# Replacing residues in a minibinder for a DUF2924 protein

The target is a DUF2924 domain-containing protein from Alphaproteobacteria.

Target sequence: MPTLDVDFDVWKALTLRRDSEEMTYNDVLRDLLGLASVEENLGTGTGWTWKGVNLPNGTELRAEYKGKEYTAKIIQDAWMQSGETKNSPSHAAWSITQAGVNGWTFWQVKKPDSDQWVSLNALRVK

Starting binder sequence: SFMLMEFDGYEVEVMFNPKKNPQMAVELKDENGDELITLDFFAKIDKNGNIKITEKVKILKESKKMRKVAKKLKKKMKKLFKKMIKKAQQ

Structure prediction before any mutation:
């Protein structure tokens, strides 16, 4: 990975352009250079939909199983997990557990417009 | 692998792993997507190539109707599991 040496004035100017702690110096530089945002690789579609639940692109998913954390992300309208797409929450959970489990209660999700993790099951319309 | 199918008017999800010891999970769901029946199939292949299958059946809302559906589903899915094991060995 290439690196750049910058002086204090350049560093300060780049830092002032960061709107949040989550915005990297690379993000600032891409914006200044007119390059596409890294976040645009998530896709512009409506996201992943399953049984009436929609998760927008950029949604993060996590689960804990036997003391380990597993993650996935909604990318280009698909549930992406460990380099593979998954079709349903149970399919995604089964790839971890190797046993039938309720995928709705297995996963927590954080939508891109939120800073809170909620159960995937909580998003269902009953 | 993942397969979506219909059985007795119910939606069924089938998940198959063609590992050294193959596994298959089957979930039969109601119209809202809530689980009614779960089947788990496990296979061990001995040194002579014989396949020993064990299964676990879970009925989440017990009823006479659901027991009948589970019995038929298990029979059908066991045949599918054997077929998928043979295909994965090619």
């Amino acid at each position: 990975m290439p690196t750049l040496d910058v002086d204090f004035d350049v560093w300060k100017a780049l830092t002032l352009r960061r709107d949040s702690e989550e915005m990297t110096y690379n993000d600032v530089l891409r914006d200044l250079l007119g390059l596409a945002s890294v976040e645009e690789n998530l896709g512009t579609g409506t996201g992943w939909t399953w049984k009436g639940v929609n998760l927008p692109n950029g949604t993060e998913l996590r689960a804990e199983y036997k003391g380990k954390e597993y993650t996935a992300k909604i990318i280009q309208d698909a549930w992406m997990q460990s380099g593979e797409t998954k079709n349903s929450p149970s399919h995604a959970a089964w790839s971890i557990t190797q046993a039938g489990v309720n995928g709705w209660t297995f996963w927590q999700v954080k939508k891109p417009d939120s800073d809170q993790w909620v159960s995937l099951n909580a998003l269902r319309v009953k | 692998s993942f397969m979506l199918m219909e059985f007795d008017g119910y939606e069924v999800e089938v998940m198959f792993n063609p590992k050294k010891n193959p596994q298959m999970a089957v979930e039969l769901k109601d119209e809202n997507g809530d689980e009614l029946i779960t089947l788990d199939f496990f296979a061990k292949i001995d040194k002579n190539g014989n396949i020993k299958i064990t299964e676990k059946v879970k009925i989440l809302k017990e009823s006479k109707k659901m027991r009948k559906v589970a019995k038929k589903l298990k029979k059908k899915m066991k045949k599918l599991f054997k077929k998928m094991i043979k295909k994965a060995q090619q």

Every structure and binding effect described here is computed rather than measured.

## 1. F2M + E27W

Problem: With the starting binder as the baseline, what does F2M + E27W do?

Solution: Predicted binding is reduced. In the baseline, F2 packs against target W50, N87, S88 and H91, and E27 hydrogen-bonds to target S90. The mutant gives up an aromatic ring and a hydrogen-bond acceptor, and has no reliable pose.

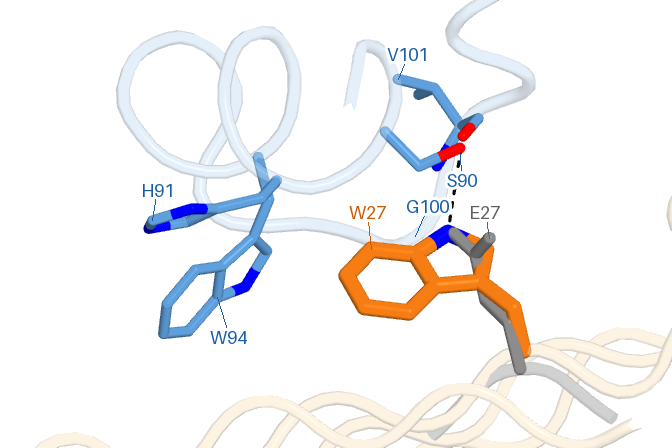
E27W (old side chain gray, new orange) with target S90, H91 and W94 (blue). In every panel, a dashed line is a polar contact in that particular model; a bond that most other predictions lack is treated as absent in the text.

## 2. E13K + M15F

Problem: How does E13K + M15F, in the binder's second strand, fare?

Solution: Predicted affinity is lower. E13 hydrogen-bonds to target S88, and M15 lies against target H91 and W94. With a reversed charge and a rigid ring in their places, the binding mode becomes uncertain.

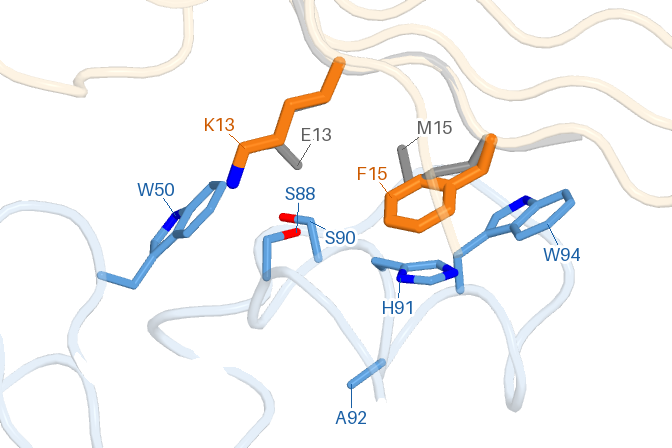
E13K + M15F, overlaid on the baseline pose, with target S88, H91 and W94.

## 3. M15I + E35H

Problem: What follows from M15I + E35H?

Solution: The pair is expected to reduce affinity, and docking is ambiguous. Branched isoleucine may fit target H91 and W94 less well than flexible methionine, but the mutant also replaces E35, a loop residue resting on target N102.

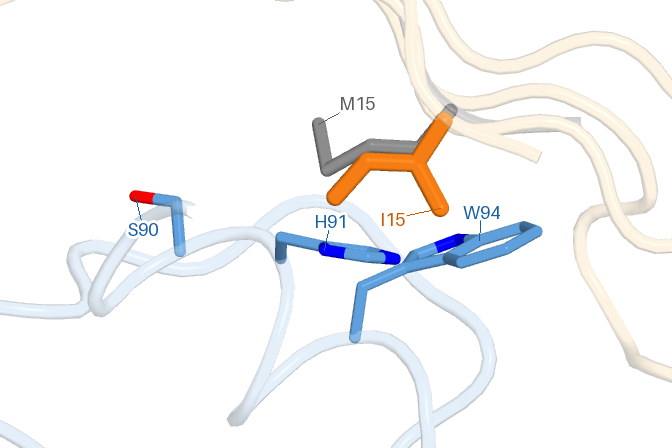
M15I, overlaid on the baseline pose, with target S90, H91 and W94.

## 4. F2T + E27D

Problem: What happens with the shorter side chains of F2T + E27D?

Solution: Predicted binding is reduced, with no dependable pose. Threonine offers target H91 less surface than phenylalanine, and aspartate may fall short of target S90.

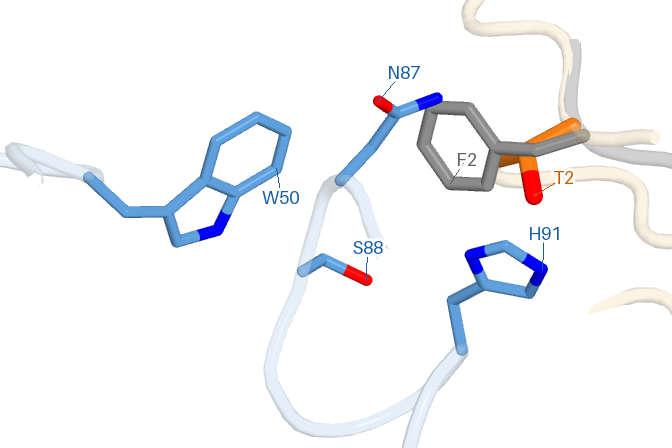
F2T with target W50, N87, S88 and H91.

## 5. N17S + D34E

Problem: How does N17S + D34E affect the complex?

Solution: It is predicted to destabilize the complex. N17 packs against target W94, and D34 forms a salt bridge with target R124. Both replacements are conservative, yet the mutant cannot be placed confidently, leaving the cause open.

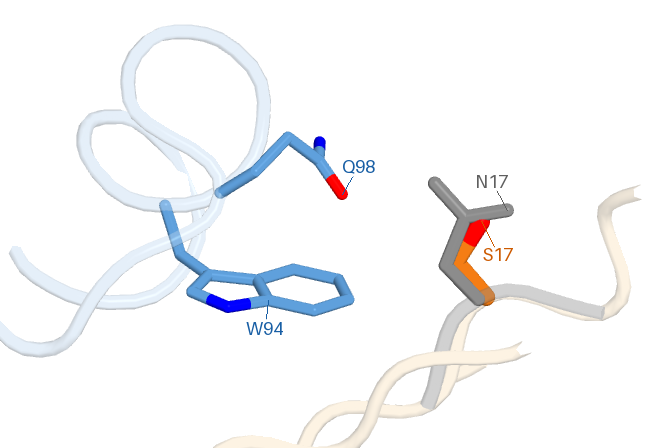
N17S with target W94 and Q98.

## 6. D40T

Problem: What does D40T do in the binder's fourth strand?

Solution: Predicted affinity falls. D40 accepts a hydrogen bond from the backbone of target G100, and without it no clear pose emerges. A carboxylate probably suits this loop better than threonine's hydroxyl.

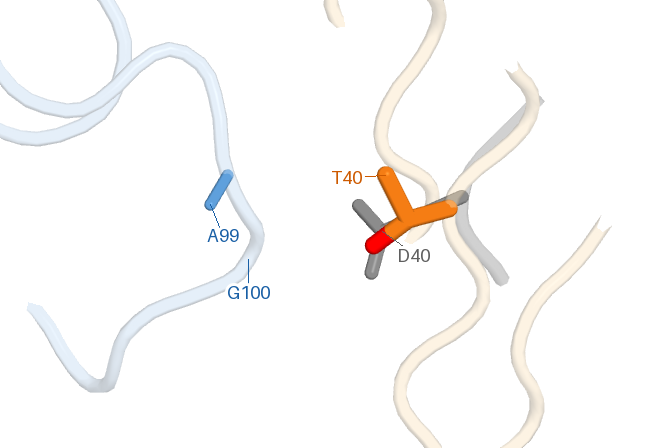
D40T with target A99 and G100.

## 7. F2Y + E35D

Problem: What is the effect of F2Y + E35D?

Solution: Predicted binding is improved, and this mutant becomes the baseline. Y2 keeps a ring against target N87, S88 and H91 but leaves W50. D35 only grazes target V101 and N102, where E35 packs against N102. These contacts do not explain the gain.

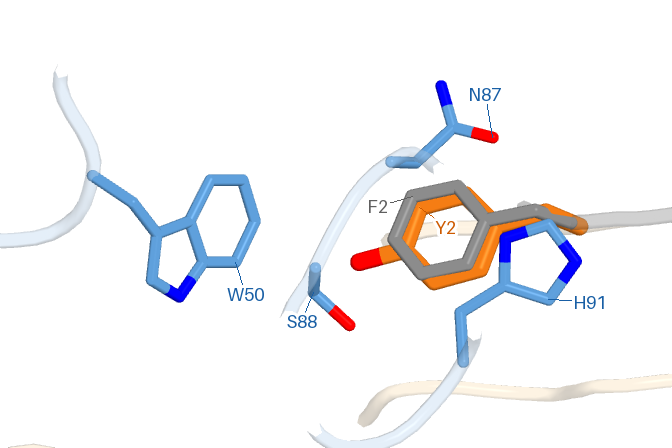
F2Y with target W50, N87, S88 and H91.

## 8. Q89M

Problem: Does Q89M, in the binder's helix, matter?

Solution: Predicted binding is essentially unchanged, so the baseline keeps Q89. Neither side chain makes lasting contact with the target.

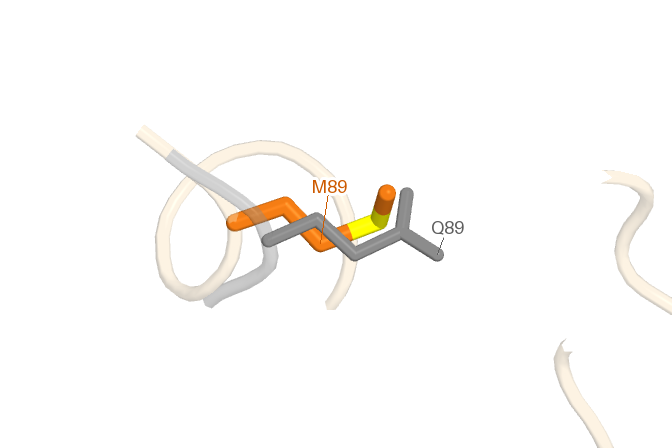
Q89M, with no target residue close enough to show.

## 9. E13L + D40N

Problem: How does the binder respond to E13L + D40N?

Solution: Predicted affinity is much lower, and the pose is unresolved. Leucine cannot make E13's hydrogen bond to target S88. Asparagine resembles D40, which lies against target A99, but its neutral amide may hold the G100 backbone more weakly.

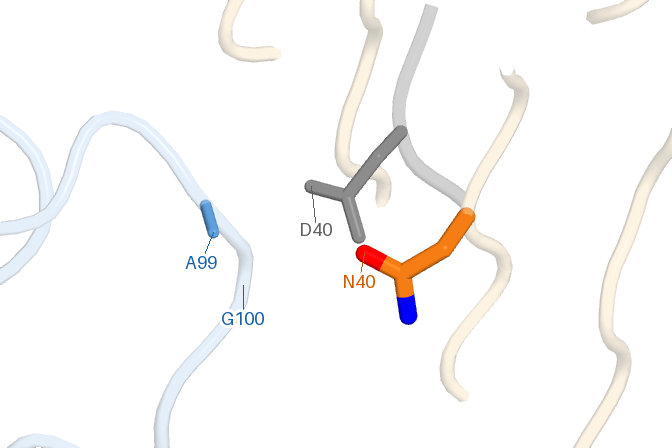
D40N with target A99 and G100.

## 10. Y2K + E27F

Problem: What comes of Y2K + E27F?

Solution: The pair is expected to reduce affinity sharply, and no trustworthy pose remains. Lysine removes the ring beside target H91. Phenylalanine cannot supply the hydrogen bonds that E27 now makes to target S90 and the V101 backbone.

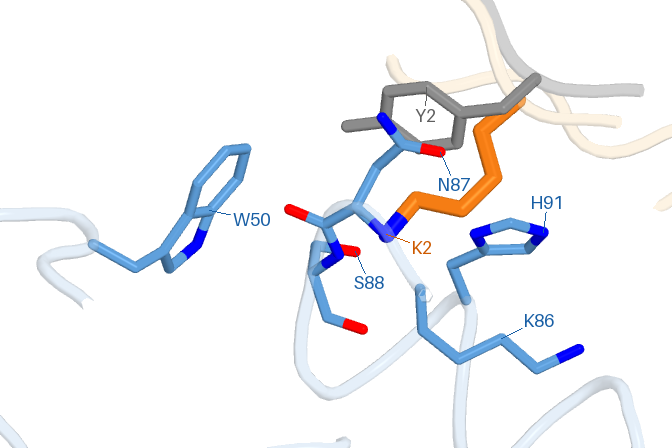
Y2K, overlaid on the baseline pose, with target N87, S88 and H91.

## 11. E27Q + G33D

Problem: What does E27Q + G33D change?

Solution: It is expected to enhance affinity greatly, and both replacements join the baseline. Q27 preserves the hydrogen bonds to target S90 and V101. Whereas G33 only brushes target W104 and R124, D33 hydrogen-bonds to target W50 and W104 and packs against K51. Binder D34 also gains a salt bridge with target K126.

Tryptophan ring NH groups are good partners for a carboxylate, so D33 plausibly contributes, although neither replacement is tested alone.

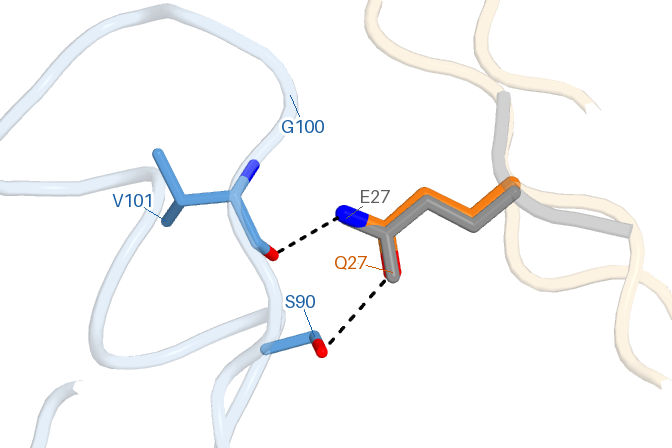
E27Q with target S90, G100 and V101.

## 12. E11H + D33S

Problem: How does E11H + D33S compare with the baseline?

Solution: Predicted binding is greatly reduced. H11 loses E11's salt bridge with target K51. S33 no longer engages target W50 or K51, keeping only a backbone hydrogen bond to W104, and binder D34 loses target K126. This positively charged patch appears to favor acidic partners.

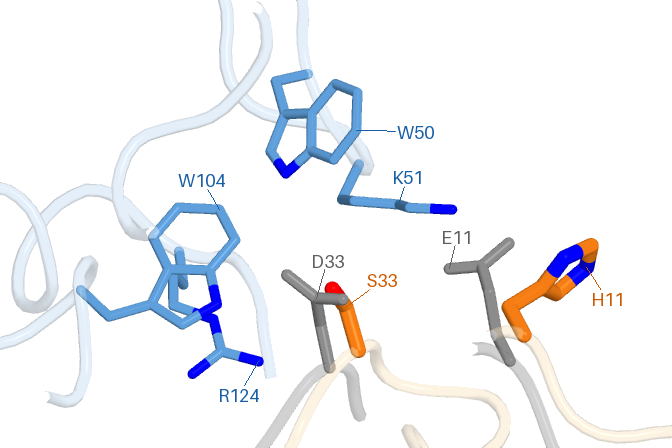
E11H + D33S with target W50, K51, W104 and R124.

## 13. Y2T + D33W

Problem: What results from Y2T + D33W?

Solution: The pair is predicted to destabilize the complex severely, leaving its geometry uncertain. Threonine removes the ring against target N87 and H91. Tryptophan lacks D33's acceptors for target W50 and W104, and may crowd them.

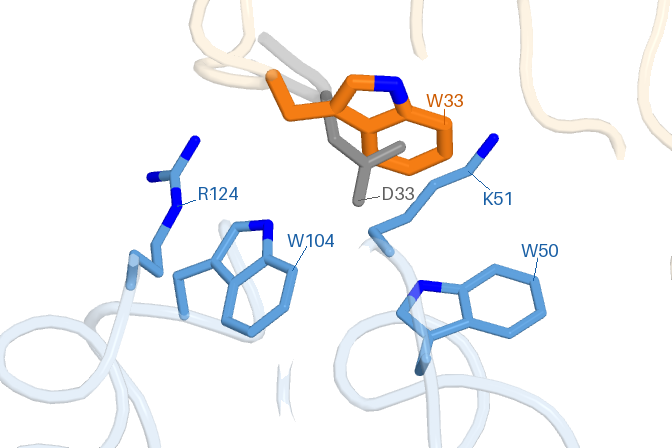
D33W with target W50, K51, W104 and R124.

## 14. D40F

Problem: What does an aromatic ring do in D40F?

Solution: Predicted affinity is lower. F40 trades the packing against target A99 and the hydrogen bond to G100 for glancing contact with W94 and Q98. As with D40T, the carboxylate seems hard to replace.

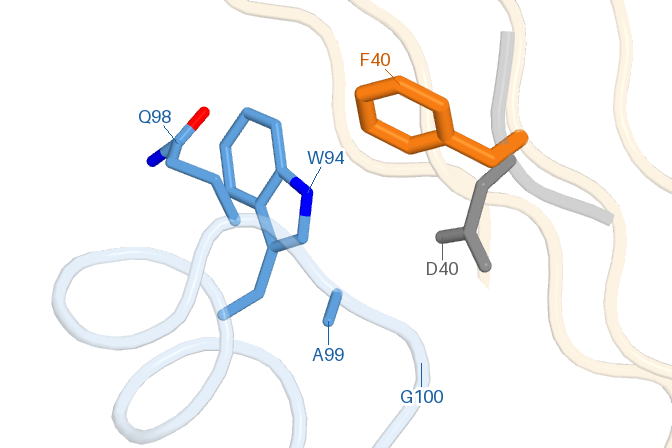
D40F with target W94, Q98, A99 and G100.

## 15. E11L + F42V

Problem: How does E11L + F42V fare?

Solution: Predicted affinity drops steeply. L11 merely skims target K51, V42 loses F42's slight contact with target Q98, and binder D34 again loses target K126. The missing salt bridges are a likely cause, though F42V could also disturb the binder's fold.

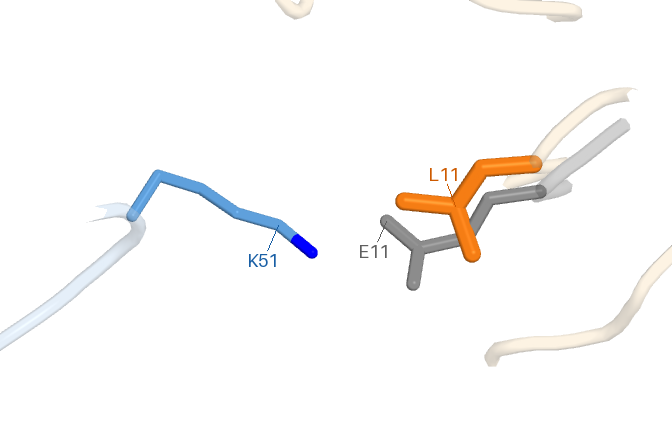
E11L with target K51.

## 16. T38I

Problem: What does T38I do in the fourth strand?

Solution: It is predicted to stabilize the complex and is carried forward. T38 has no persistent target contact, whereas I38 packs against target G100. Binder Q27 also settles against G100, giving up its hydrogen bond to target S90. Glycine leaves backbone exposed, which the larger nonpolar side chain probably covers better.

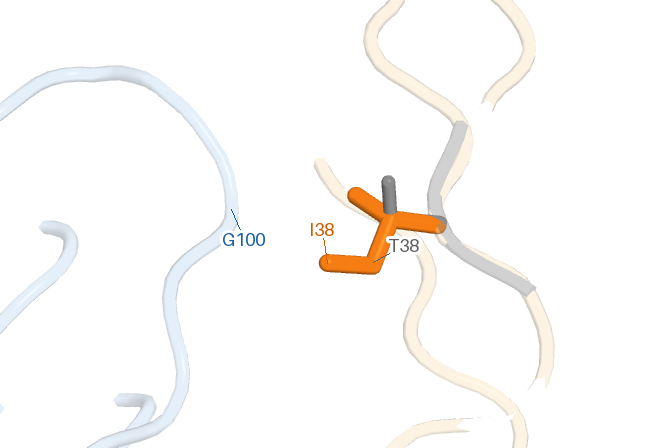
T38I with target G100.

## 17. E13Q + M15W

Problem: What is the effect of E13Q + M15W?

Solution: Predicted binding is strongly reduced. Q13 loses the hydrogen bond to target S88. W15 adds target S90 to its packing partners, but binder Y2 loses target H91 and binder K29 loses a hydrogen bond to S90. The bulky ring may displace its neighbors, though the lost charge could matter as much.

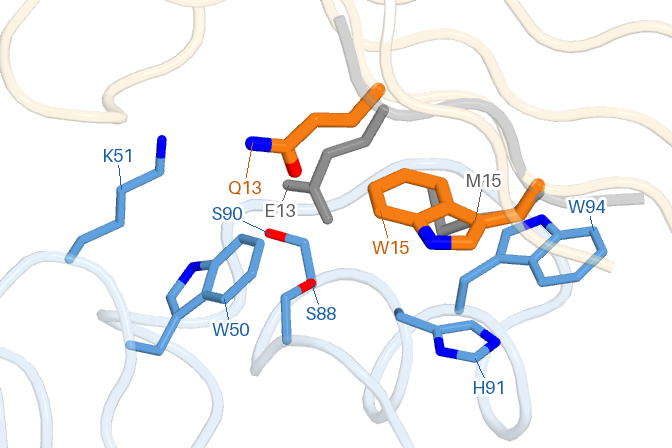
E13Q + M15W with target S88, S90, H91 and W94.

## 18. Y2N + D34E

Problem: What happens with Y2N + D34E?

Solution: Predicted affinity is lower. N2 still packs against target N87 and H91 and adds a hydrogen bond to N87, while E34 retains the salt bridge with target R124.

Elsewhere, binder L4 gains target W50, binder Q23 gains target W94, and binder Q27 shifts from target G100 to S90. Hydrogen bonds from binder D33 to target W50 and binder K29 to target S90 disappear, and these losses may outweigh the gains.

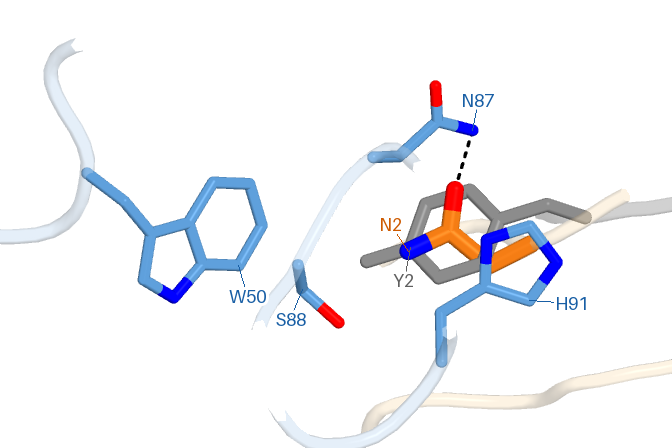
Y2N with target W50, N87, S88 and H91.

## 19. E13K

Problem: What does E13K do by itself?

Solution: It is expected to reduce affinity substantially, and no credible pose is found. Lysine cannot accept a hydrogen bond from target S88, and nearby target K51 may repel it. This replacement could also account for the result of mutant 2.

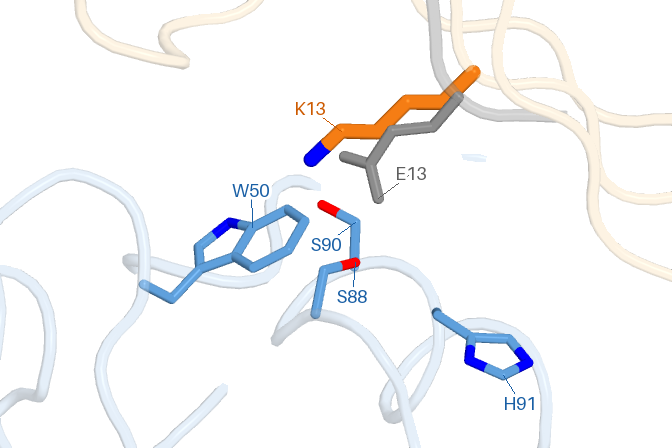
E13K with target W50, S88, S90 and H91.

## The final design

The best design is mutant 16, carrying F2Y + E27Q + G33D + E35D + T38I. Its predicted affinity is far higher than the starting binder's, and its interface is modelled with confidence.

Final binder sequence: SYMLMEFDGYEVEVMFNPKKNPQMAVQLKDENDDDLIILDFFAKIDKNGNIKITEKVKILKESKKMRKVAKKLKKKMKKLFKKMIKKAQQ

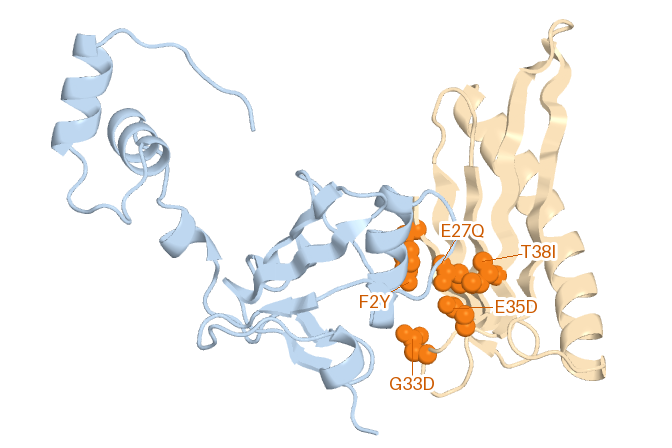
The final complex, with the target pale blue, the binder pale orange and the replaced side chains as orange spheres.

## What this target wants from a binder

The predictions favor acidic side chains at several binder positions: E11 for target K51, E13 for S88, D33 for W50 and W104, D34 for R124, and D40 for the G100 backbone. Single replacements support E13 and D40 directly, while the others rest on paired changes.

They also favor moderately sized packing groups, with binder I38 over target G100, and M15, N17 and A25 against target W94. Binder Y2 supplies a ring beside target N87 and H91, and the polar Q27 and K29 hydrogen-bond to the target's V101 backbone and S90, respectively.

The modelled results argue against removing or reversing those negative charges, and against nonaromatic residues at binder position 2. Large rings at positions 15, 27, 33 and 40 are also best avoided, since every mutant carrying one has lower predicted affinity, although only D40F isolates that effect.